Designing a minibinder against a ribonuclease P protein

The target is the protein component of ribonuclease P, the enzyme that trims precursor tRNAs, from Candidatus Aminicenantes. Its site spans helices, strands and loops, with many arginines and lysines around a hydrophobic patch.

Target sequence: MDERLRPVERIRRKKDFIELYRKGRRLRGRYFHLVFQPNGLEYSRMAVVVSRKIGKATVRNRLKRLVRELFRRNKNFLPGPLDLIFIAQGDAGERNREELAADFMAVLQKLAS

Starting binder, 74 residues: MTEKELQKMLKEIKALIKKFNKFADKAGEYVVELEKANDPLGKELDLALNIVSFDLDNHKAWIEEQIDKIEAAQ

Backbone model:
């Protein structure tokens, strides 16, 4: 239960996901790209994408769960309500939790500044 | 819907996701090859696979949310 986002905190509509993916602003981390834009809501929404190049479904699902947990724990540090796609890529599948969390937080810091 | 029905649906969507992931793992090898060849189809295929995963993950999450609502009301 603590690992899951609230229903409203997920990007649900395919149209919203595709439009954000194509048109959103970008910030690049070492293992995570962030695509984002203001959403005009009272809360942030997120999706996670894991590149097929990273590995098989078990690795990709581990990364998805981790990113959702990190967002849930740290969403109050966002500079306002945003729609966000977190894109895990590169060597992310081979990194430990500590390294991935550090990069996630570094990306969030860039967004906040 | 009853909690029993939602638990059955949850089991079924998990199985569907597992089957899709087997297909997507094979398709992902194509993505790698196409991107090495600088073929723009690689990024198109990767995005298409991600959109399907996005929809399946959201359907699973919706089922989980319905189960949570029933359990919270008890």
């Amino acid at each position: 239960m603590d690992e899951r986002l609230r229903p409203v905190e997920r990007i649900r509509r395919k149209k919203d996901f595709i439009e954000l993916y194509r048109k959103g602003r970008r910030l690049r981390g070492r293992y995570f790209h962030l695509v984002f834009q203001p959403n005009g809501l009272e809360y942030s929404r997120m999706a996670v994408v894991v590149s097929r190049k990273i590995g098989k479904a078990t690795v990709r699902n581990r990364l998805k769960r981790l990113v959702r947990e990190l967002f849930r724990r740290n969403k109050n540090f966002l500079p306002g309500p945003l729609d966000l796609i977190f894109i895990a890529q590169g060597d992310a599948g081979e990194r430990n939790r500590e390294e991935l969390a550090a990069d996630f937080m570094a990306v969030l810091q860039k967004l906040a500044s | 819907m009853t909690e029993k029905e939602l638990q059955k649906m949850l089991k079924e969507i998990k199985a569907l996701i597992k089957k899709f992931n087997k297909f997507a793992d094979k398709a992902g090898e194509y993505v790698v090859e196409l991107e090495k060849a600088n073929d723009p189809l690689g990024k198109e295929l990767d995005l298409a696979l991600n959109i399907v995963s996005f929809d399946l993950d959201n359907h699973k999450a919706w089922i989980e949310e319905q189960i949570d609502k029933i359990e919270a009301a008890q």

Helix 1 of the binder runs past target K53, K56, A57 and R60. Helix 2 crosses the patch around target F17, I18, Y21 and V49 and continues toward target R4. All structures and effects on binding described here come from computation, and none has been measured. Each step mutates the running best, which begins as the starting binder.

Step 1. Q: What does N50S do in helix 2?
A: Predicted affinity rises sharply, and the mutation is carried forward. The asparagine lay against target V49 and hydrogen-bonded to target R52; serine keeps only the bond. Binder V31 now meets target K53, and binder D46 meets target S51. Binder L49 and S53 lose their hydrogen bonds to target R52, with S53 turning to target K64. The smaller side chain may let the helices settle more comfortably.

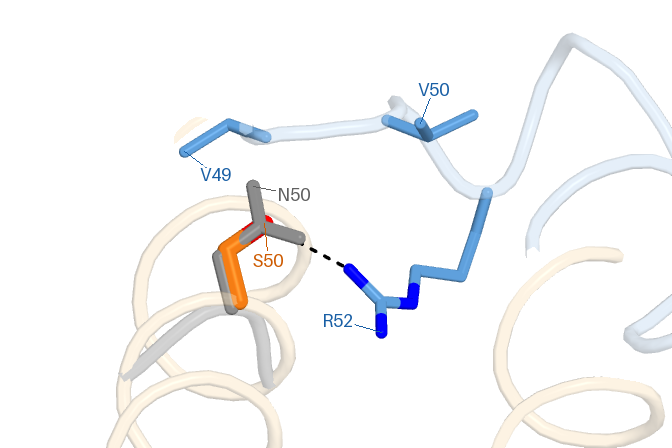
N50S near target V49, V50 and R52, with the old side chain gray, the new one orange and target residues blue. In every panel, a dashed line is a polar contact in that particular model; a bond that most other predictions lack is treated as absent in the text.

Step 2. Q: How does N21D, in helix 1, fare?
A: Predicted binding is essentially unchanged, so the running best stands. Aspartate keeps the contact with target A57 and adds a salt bridge to target R60 and a hydrogen bond to target N61. Binder S53 switches from target K64 back to R52. The added polar contacts may only repay the cost of shedding water.

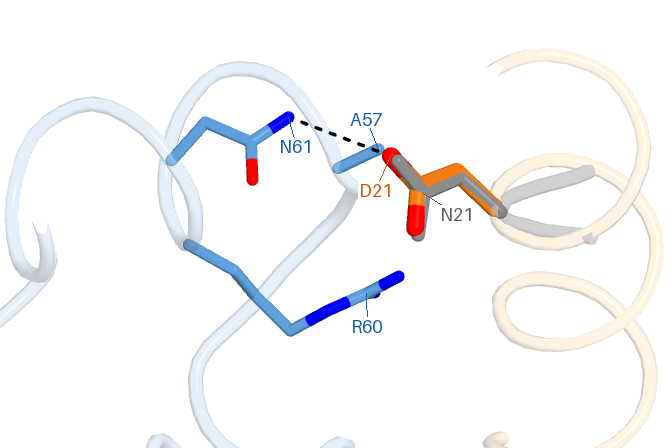
N21D with target A57, R60 and N61.

Step 3. Q: What follows from L49H in helix 2?
A: Computed binding goes down. Histidine rests against target R52 as leucine did, but binder D46 loses its packing with target S51 and its bond to the R52 backbone, and binder V31 leaves target K53. Despite new contacts from binder L45 and S50, the polar ring seems to unsettle its surroundings.

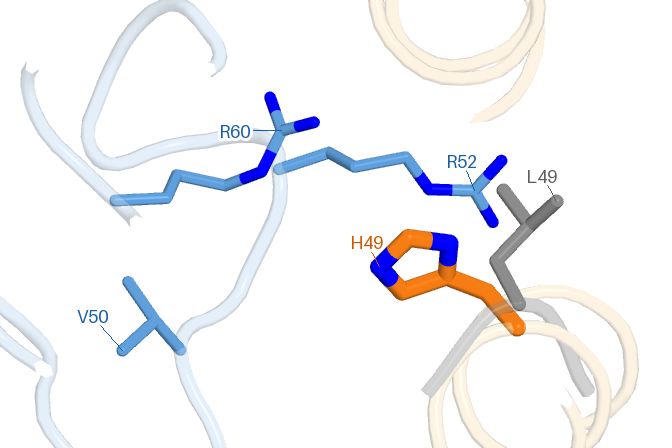
L49H beside target V50, R52 and R60.

Step 4. Q: What happens when D55E lengthens an acid in helix 2?
A: Predicted affinity stays about level, and the mutation is not kept. The salt bridge to target K14 gives way to glancing contact with target R12 and K14, and binder N58 stops leaning on R12. That bridge appears to contribute little.

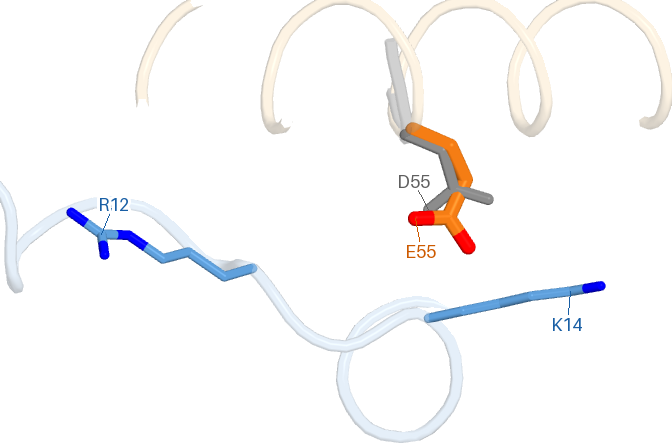
D55E with target R12 and K14.

Step 5. Q: What is the joint effect of N21Y/D55K/D68E?
A: Predicted binding is greatly reduced. The original residues touched target A57 and paired with target K14 and R4, respectively. The mutant cannot be placed reliably on the target, so its contacts are unknown. A bulky tyrosine or a lysine facing positive charge could be responsible, but the effects cannot be separated.

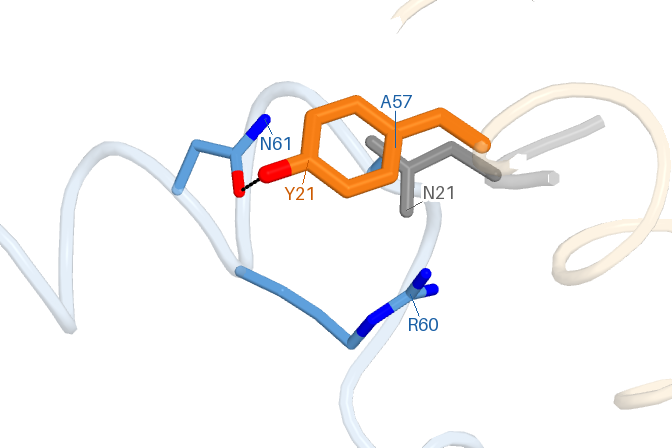
N21Y near target A57, R60 and N61.

Step 6. Q: How does the design respond to D46S in helix 2?
A: Predicted affinity falls steeply. Aspartate sat against target S51 and hydrogen-bonded to it and to the target R52 backbone, whereas serine merely grazes target Y21. Binder L47 picks up target R22, but binder D25 and V31 lose contacts with target K56, A57 and K53. The aspartate probably acts as an anchor that also positions helix 1.

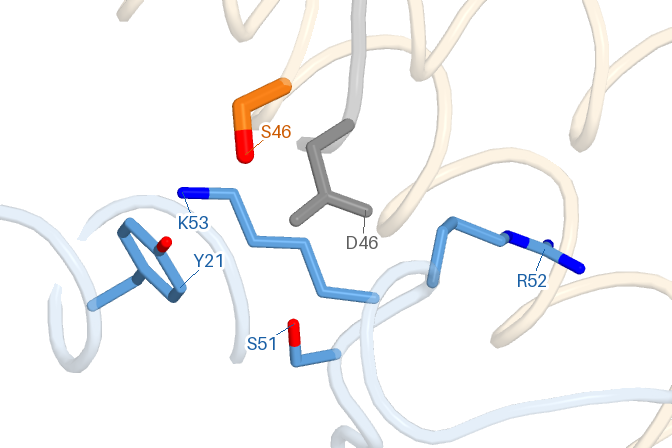
D46S among target Y21, S51, R52 and K53.

Step 7. Q: What comes of L49V?
A: Predicted affinity decreases. Valine still touches target R52, and binder D46 gains contact with that arginine too, so the contacts do not explain the loss. Valine's shorter reach or lower helix preference may matter.

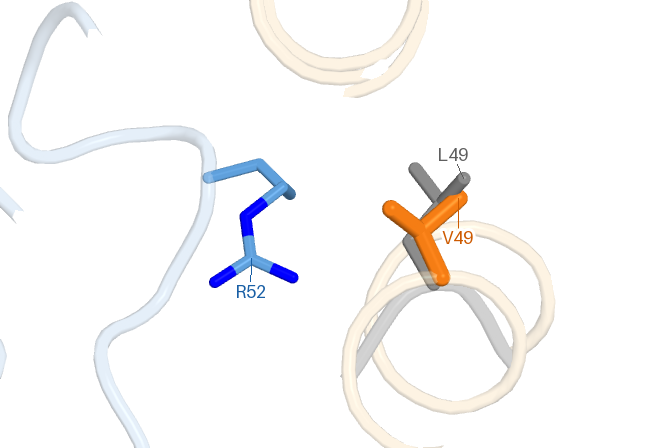
L49V beside target R52.

Step 8. Q: What happens when S50Y places a ring in helix 2?
A: Computed binding goes down a long way. Tyrosine trades the hydrogen bond to target R52 for packing along target V49, V50 and S51, while binder D25 and V31 lose contacts with target K56, A57 and K53. Serine outperforms both asparagine and tyrosine, which suggests that room here is limited.

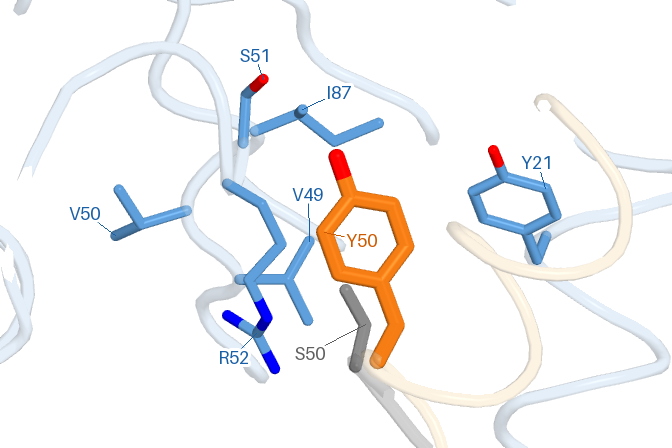
S50Y with target Y21, V49, V50, S51 and R52.

Step 9. Q: What does the extra methylene of D46E do?
A: Predicted binding is reduced. Glutamate keeps the hydrogen bonds to target S51 and the R52 backbone but no longer nestles against S51. Target R52 gains a bond to the binder L49 backbone and loses one to binder S50, and binder V31 parts from target K53. Side-chain length seems to matter along with charge.

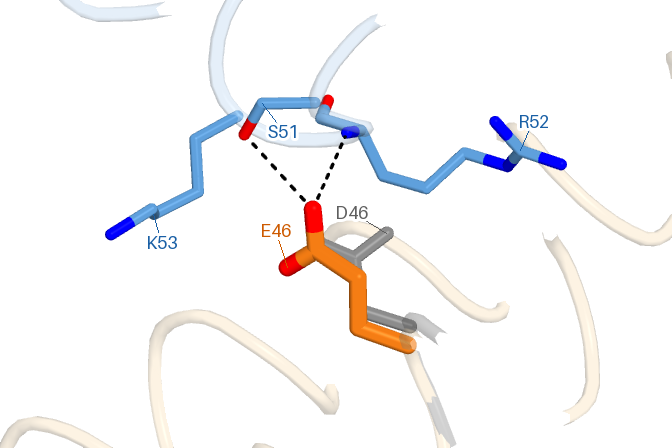
D46E near target S51, R52 and K53.

Step 10. Q: What if E35G removes a side chain from helix 1?
A: Predicted affinity holds roughly steady, leaving the running best as it is. Glutamate lay against target K53 and formed a salt bridge with it, while glycine makes no lasting contact. This ion pair appears dispensable, as surface pairs often are.

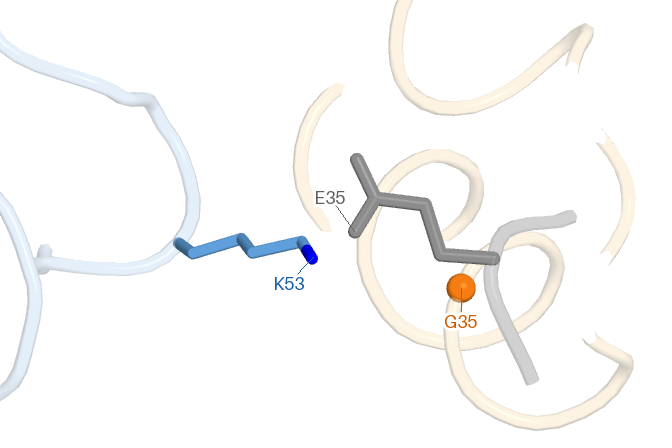
E35G beside target K53.

Step 11. Q: How does D25L/E35D/F54M fare across the two helices?
A: Predicted affinity decreases greatly. At binder position 25, leucine touches target G55 in place of aspartate's packing with target K56, bond to the A57 backbone and salt bridge to R60. Binder D35 lets go of target K53, and binder M54 retains only target F17 from phenylalanine's broad footprint. Other contacts shift, including loss of the bond from binder D46 to target S51. This step alone cannot apportion the blame.

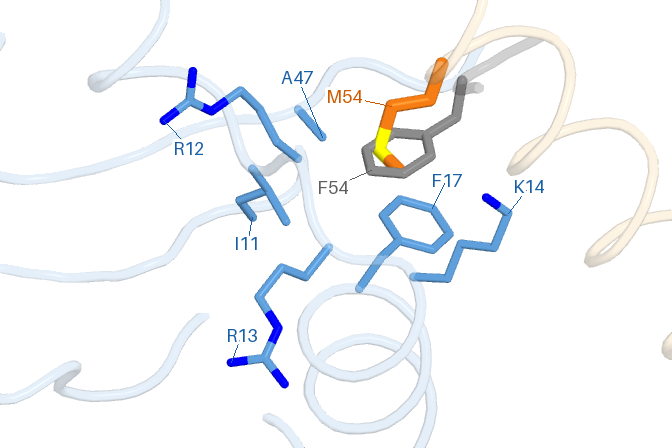
F54M among target I11, R12, R13, F17 and A47.

Step 12. Q: What is the effect of S53Y in helix 2?
A: Computed binding hardly moves, and serine stays. Tyrosine lies against target K64 instead of hydrogen-bonding to it. Binder D57 exchanges its salt bridge with target K64 for one with R10, and binder D46 gains one with target R52. The gains and losses may cancel.

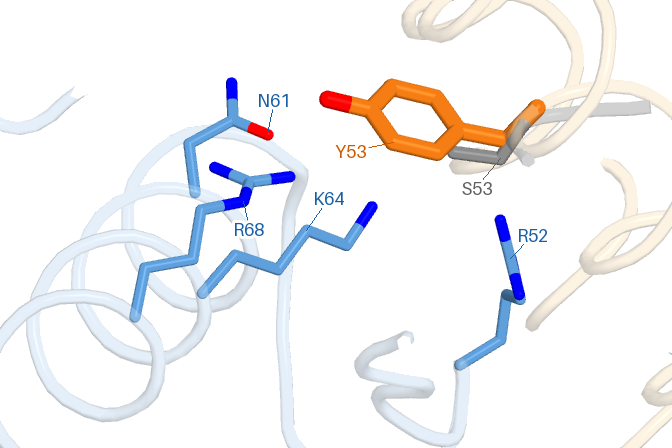
S53Y with target R52, N61, K64 and R68.

Step 13. Q: What happens when L49D puts an acid next to target R52?
A: Predicted affinity falls markedly. Aspartate keeps the contact and adds a salt bridge, but binder S50 loses its hydrogen bond to that arginine, and binder N21, A27 and S50 form new contacts. Histidine, valine and aspartate all trail leucine, so its shape and helix-forming tendency may be worth more than charge pairing.

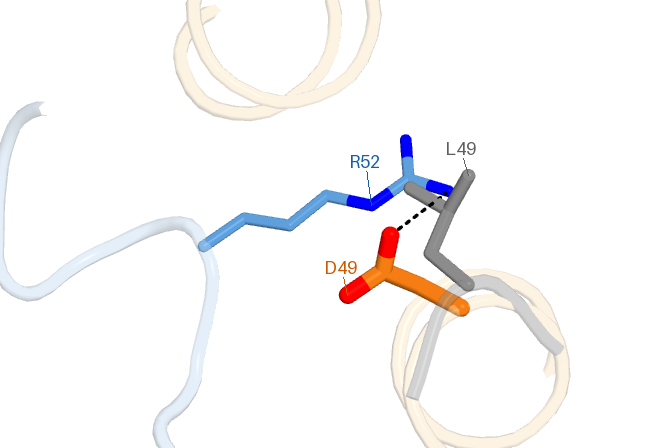
L49D beside target R52.

Step 14. Q: What does L47N do in helix 2?
A: Predicted binding is reduced. Asparagine stays against target Y21 and adds a hydrogen bond to it, yet far along the helix binder E64 and D68 lose their salt bridges to target R4. A polar residue at the hydrophobic patch may alter how the whole helix sits.

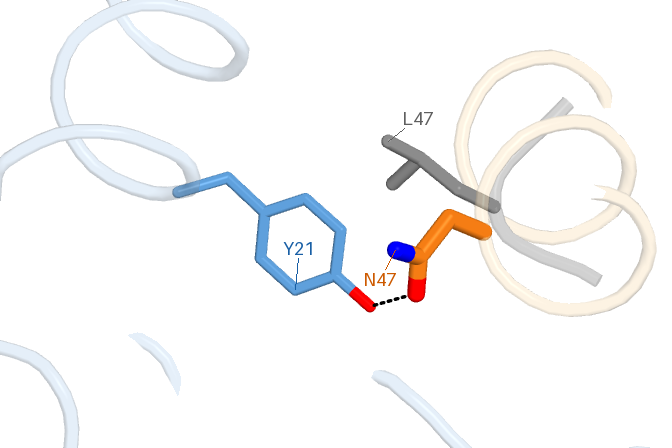
L47N next to target Y21.

Step 15. Q: How does E64D, late in helix 2, turn out?
A: Computed binding goes down sharply. Glutamate paired with target R4, while the shorter aspartate finds no stable partner. Distant contacts also move: binder N21 leaves target A57 for R52, and binder D25 and D46 lose packing with target K56 and S51. Reaching target R4 may help keep the binder aligned.

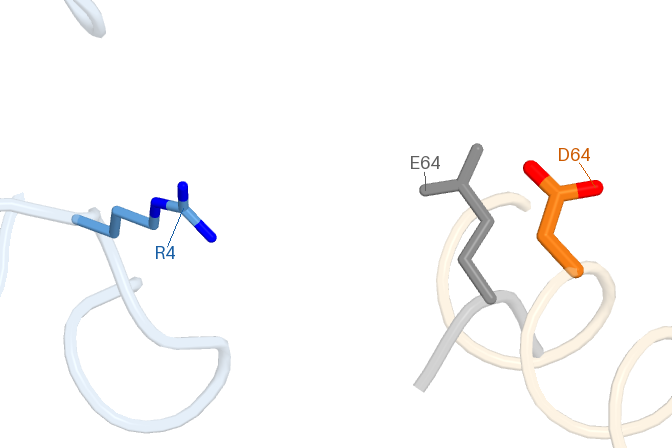
E64D with target R4.

Step 16. Q: What follows when D57N turns a helix 2 acid into an amide?
A: There is a large fall in predicted affinity. Aspartate formed salt bridges with target K64 and R68, whereas asparagine holds on to neither. The two side chains are similar in size and no other contacts change, so the negative charge is very likely what counts.

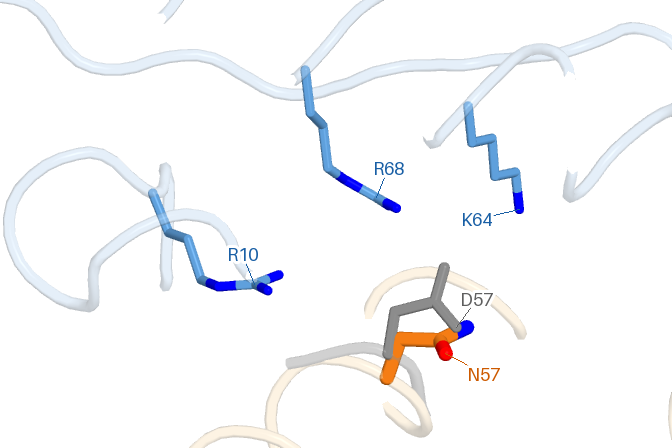
D57N near target R10, K64 and R68.

Step 17. Q: What does F54M do by itself?
A: Predicted binding is improved, and F54M joins N50S in the running best. Phenylalanine touched target I11, R12, R13, F17 and A47; methionine touches only F17. However, binder D46 gains a salt bridge to target R52, binder L47 reaches target F17, and binder N58 reaches target R10. Binder V31 loses its packing, and binder D55 and E65 lose salt bridges. A flexible side chain may let helix 2 seat better. The loss in step 11 therefore probably involves the other mutations, most plausibly D25L, since removing the E35 side chain is tolerated.

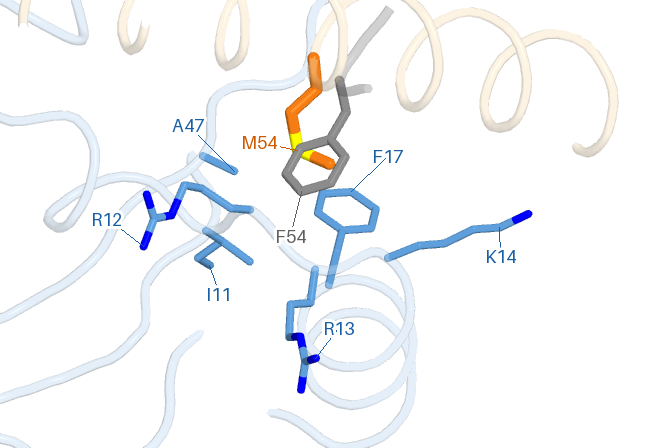
F54M with target I11, R12, R13, F17 and A47.

Step 18. Q: What results from D25M/E35Q/N58V?
A: Predicted affinity decreases steeply, and no dependable binding arrangement emerges. The mutations remove the acids that paired with target R60 and K53, along with the asparagine that lay against target R10 and R12 and bonded to the I11 backbone. These polar links may help orient the binder, but no single mutation can be blamed.

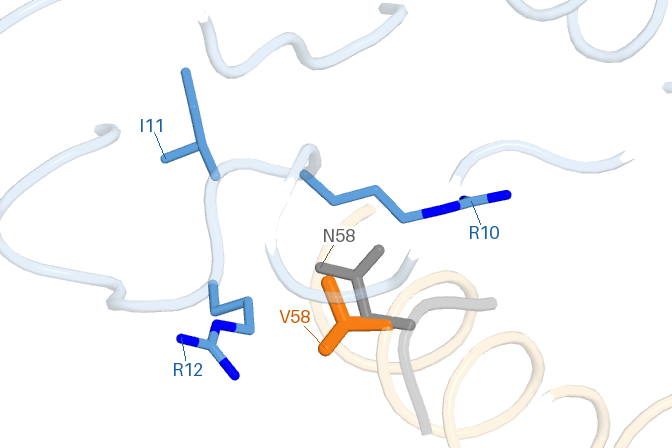
N58V near target R10, I11 and R12.

Step 19. Q: What results from N21D/D55Q/H59R?
A: Predicted affinity increases, and all three mutations are kept. Binder D21 stays against target A57 and adds a hydrogen bond to target N61. Binder position 55 goes from brushing target R12 to brushing K14, and position 59 has no persistent contact before or after. The new bond may help, but N21D alone makes little difference in step 2, so the credit belongs to the combination.

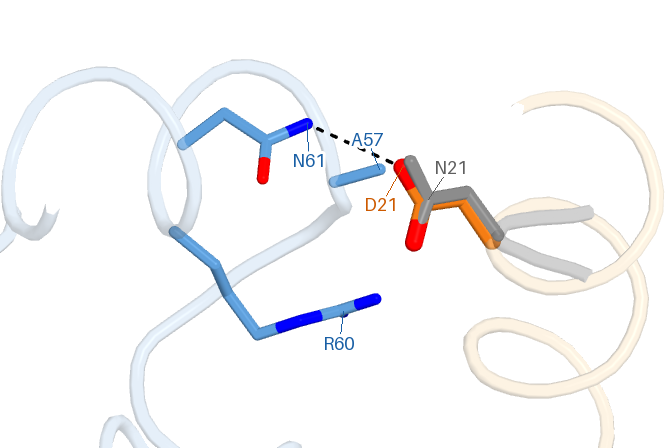
N21D beside target A57, R60 and N61.

The best design overall carries N21D/N50S/F54M/D55Q/H59R. Its predicted binding is greatly improved over the start, and its interface is modelled with confidence.

Final sequence: MTEKELQKMLKEIKALIKKFDKFADKAGEYVVELEKANDPLGKELDLALSIVSMQLDNRKAWIEEQIDKIEAAQ

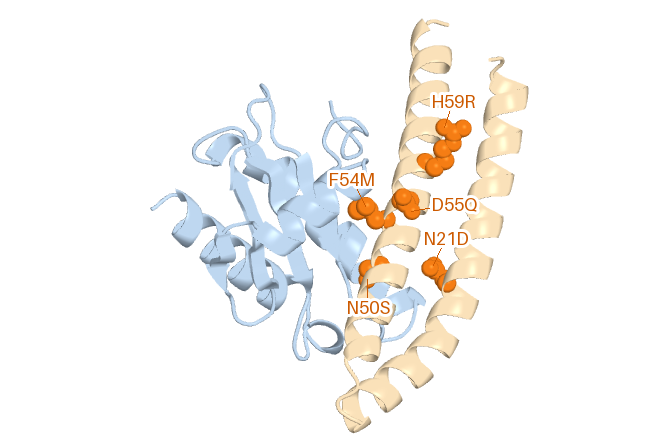
The whole final complex, with the target pale blue, the binder pale orange and side chains that differ from the start as orange spheres.

Against this positively charged site, the predictions favor precisely placed acids on the binder: D46 at target S51 and R52, D57 at target K64 and R68, and E64 reaching target R4. Binder D25, at target A57 and R60, and binder N58, at the target I11 backbone, also look worth keeping, though they are changed only in combinations.

Around the hydrophobic patch, the favored binder has a small serine at position 50, leucines at 47 and 49, and methionine over phenylalanine at 54. Binder I51 lies against target F17 and I18 but is untested. Binder positions 35, 53 and 55 tolerate some change, and D21, Q55 and R59 are favored as a set.

The predictions argue against bulk at binder position 50, neutralizing D57, changing the length of D46 or E64, and giving up either leucine for an extra polar bond. A new contact is best judged together with what it shifts elsewhere along the two helices.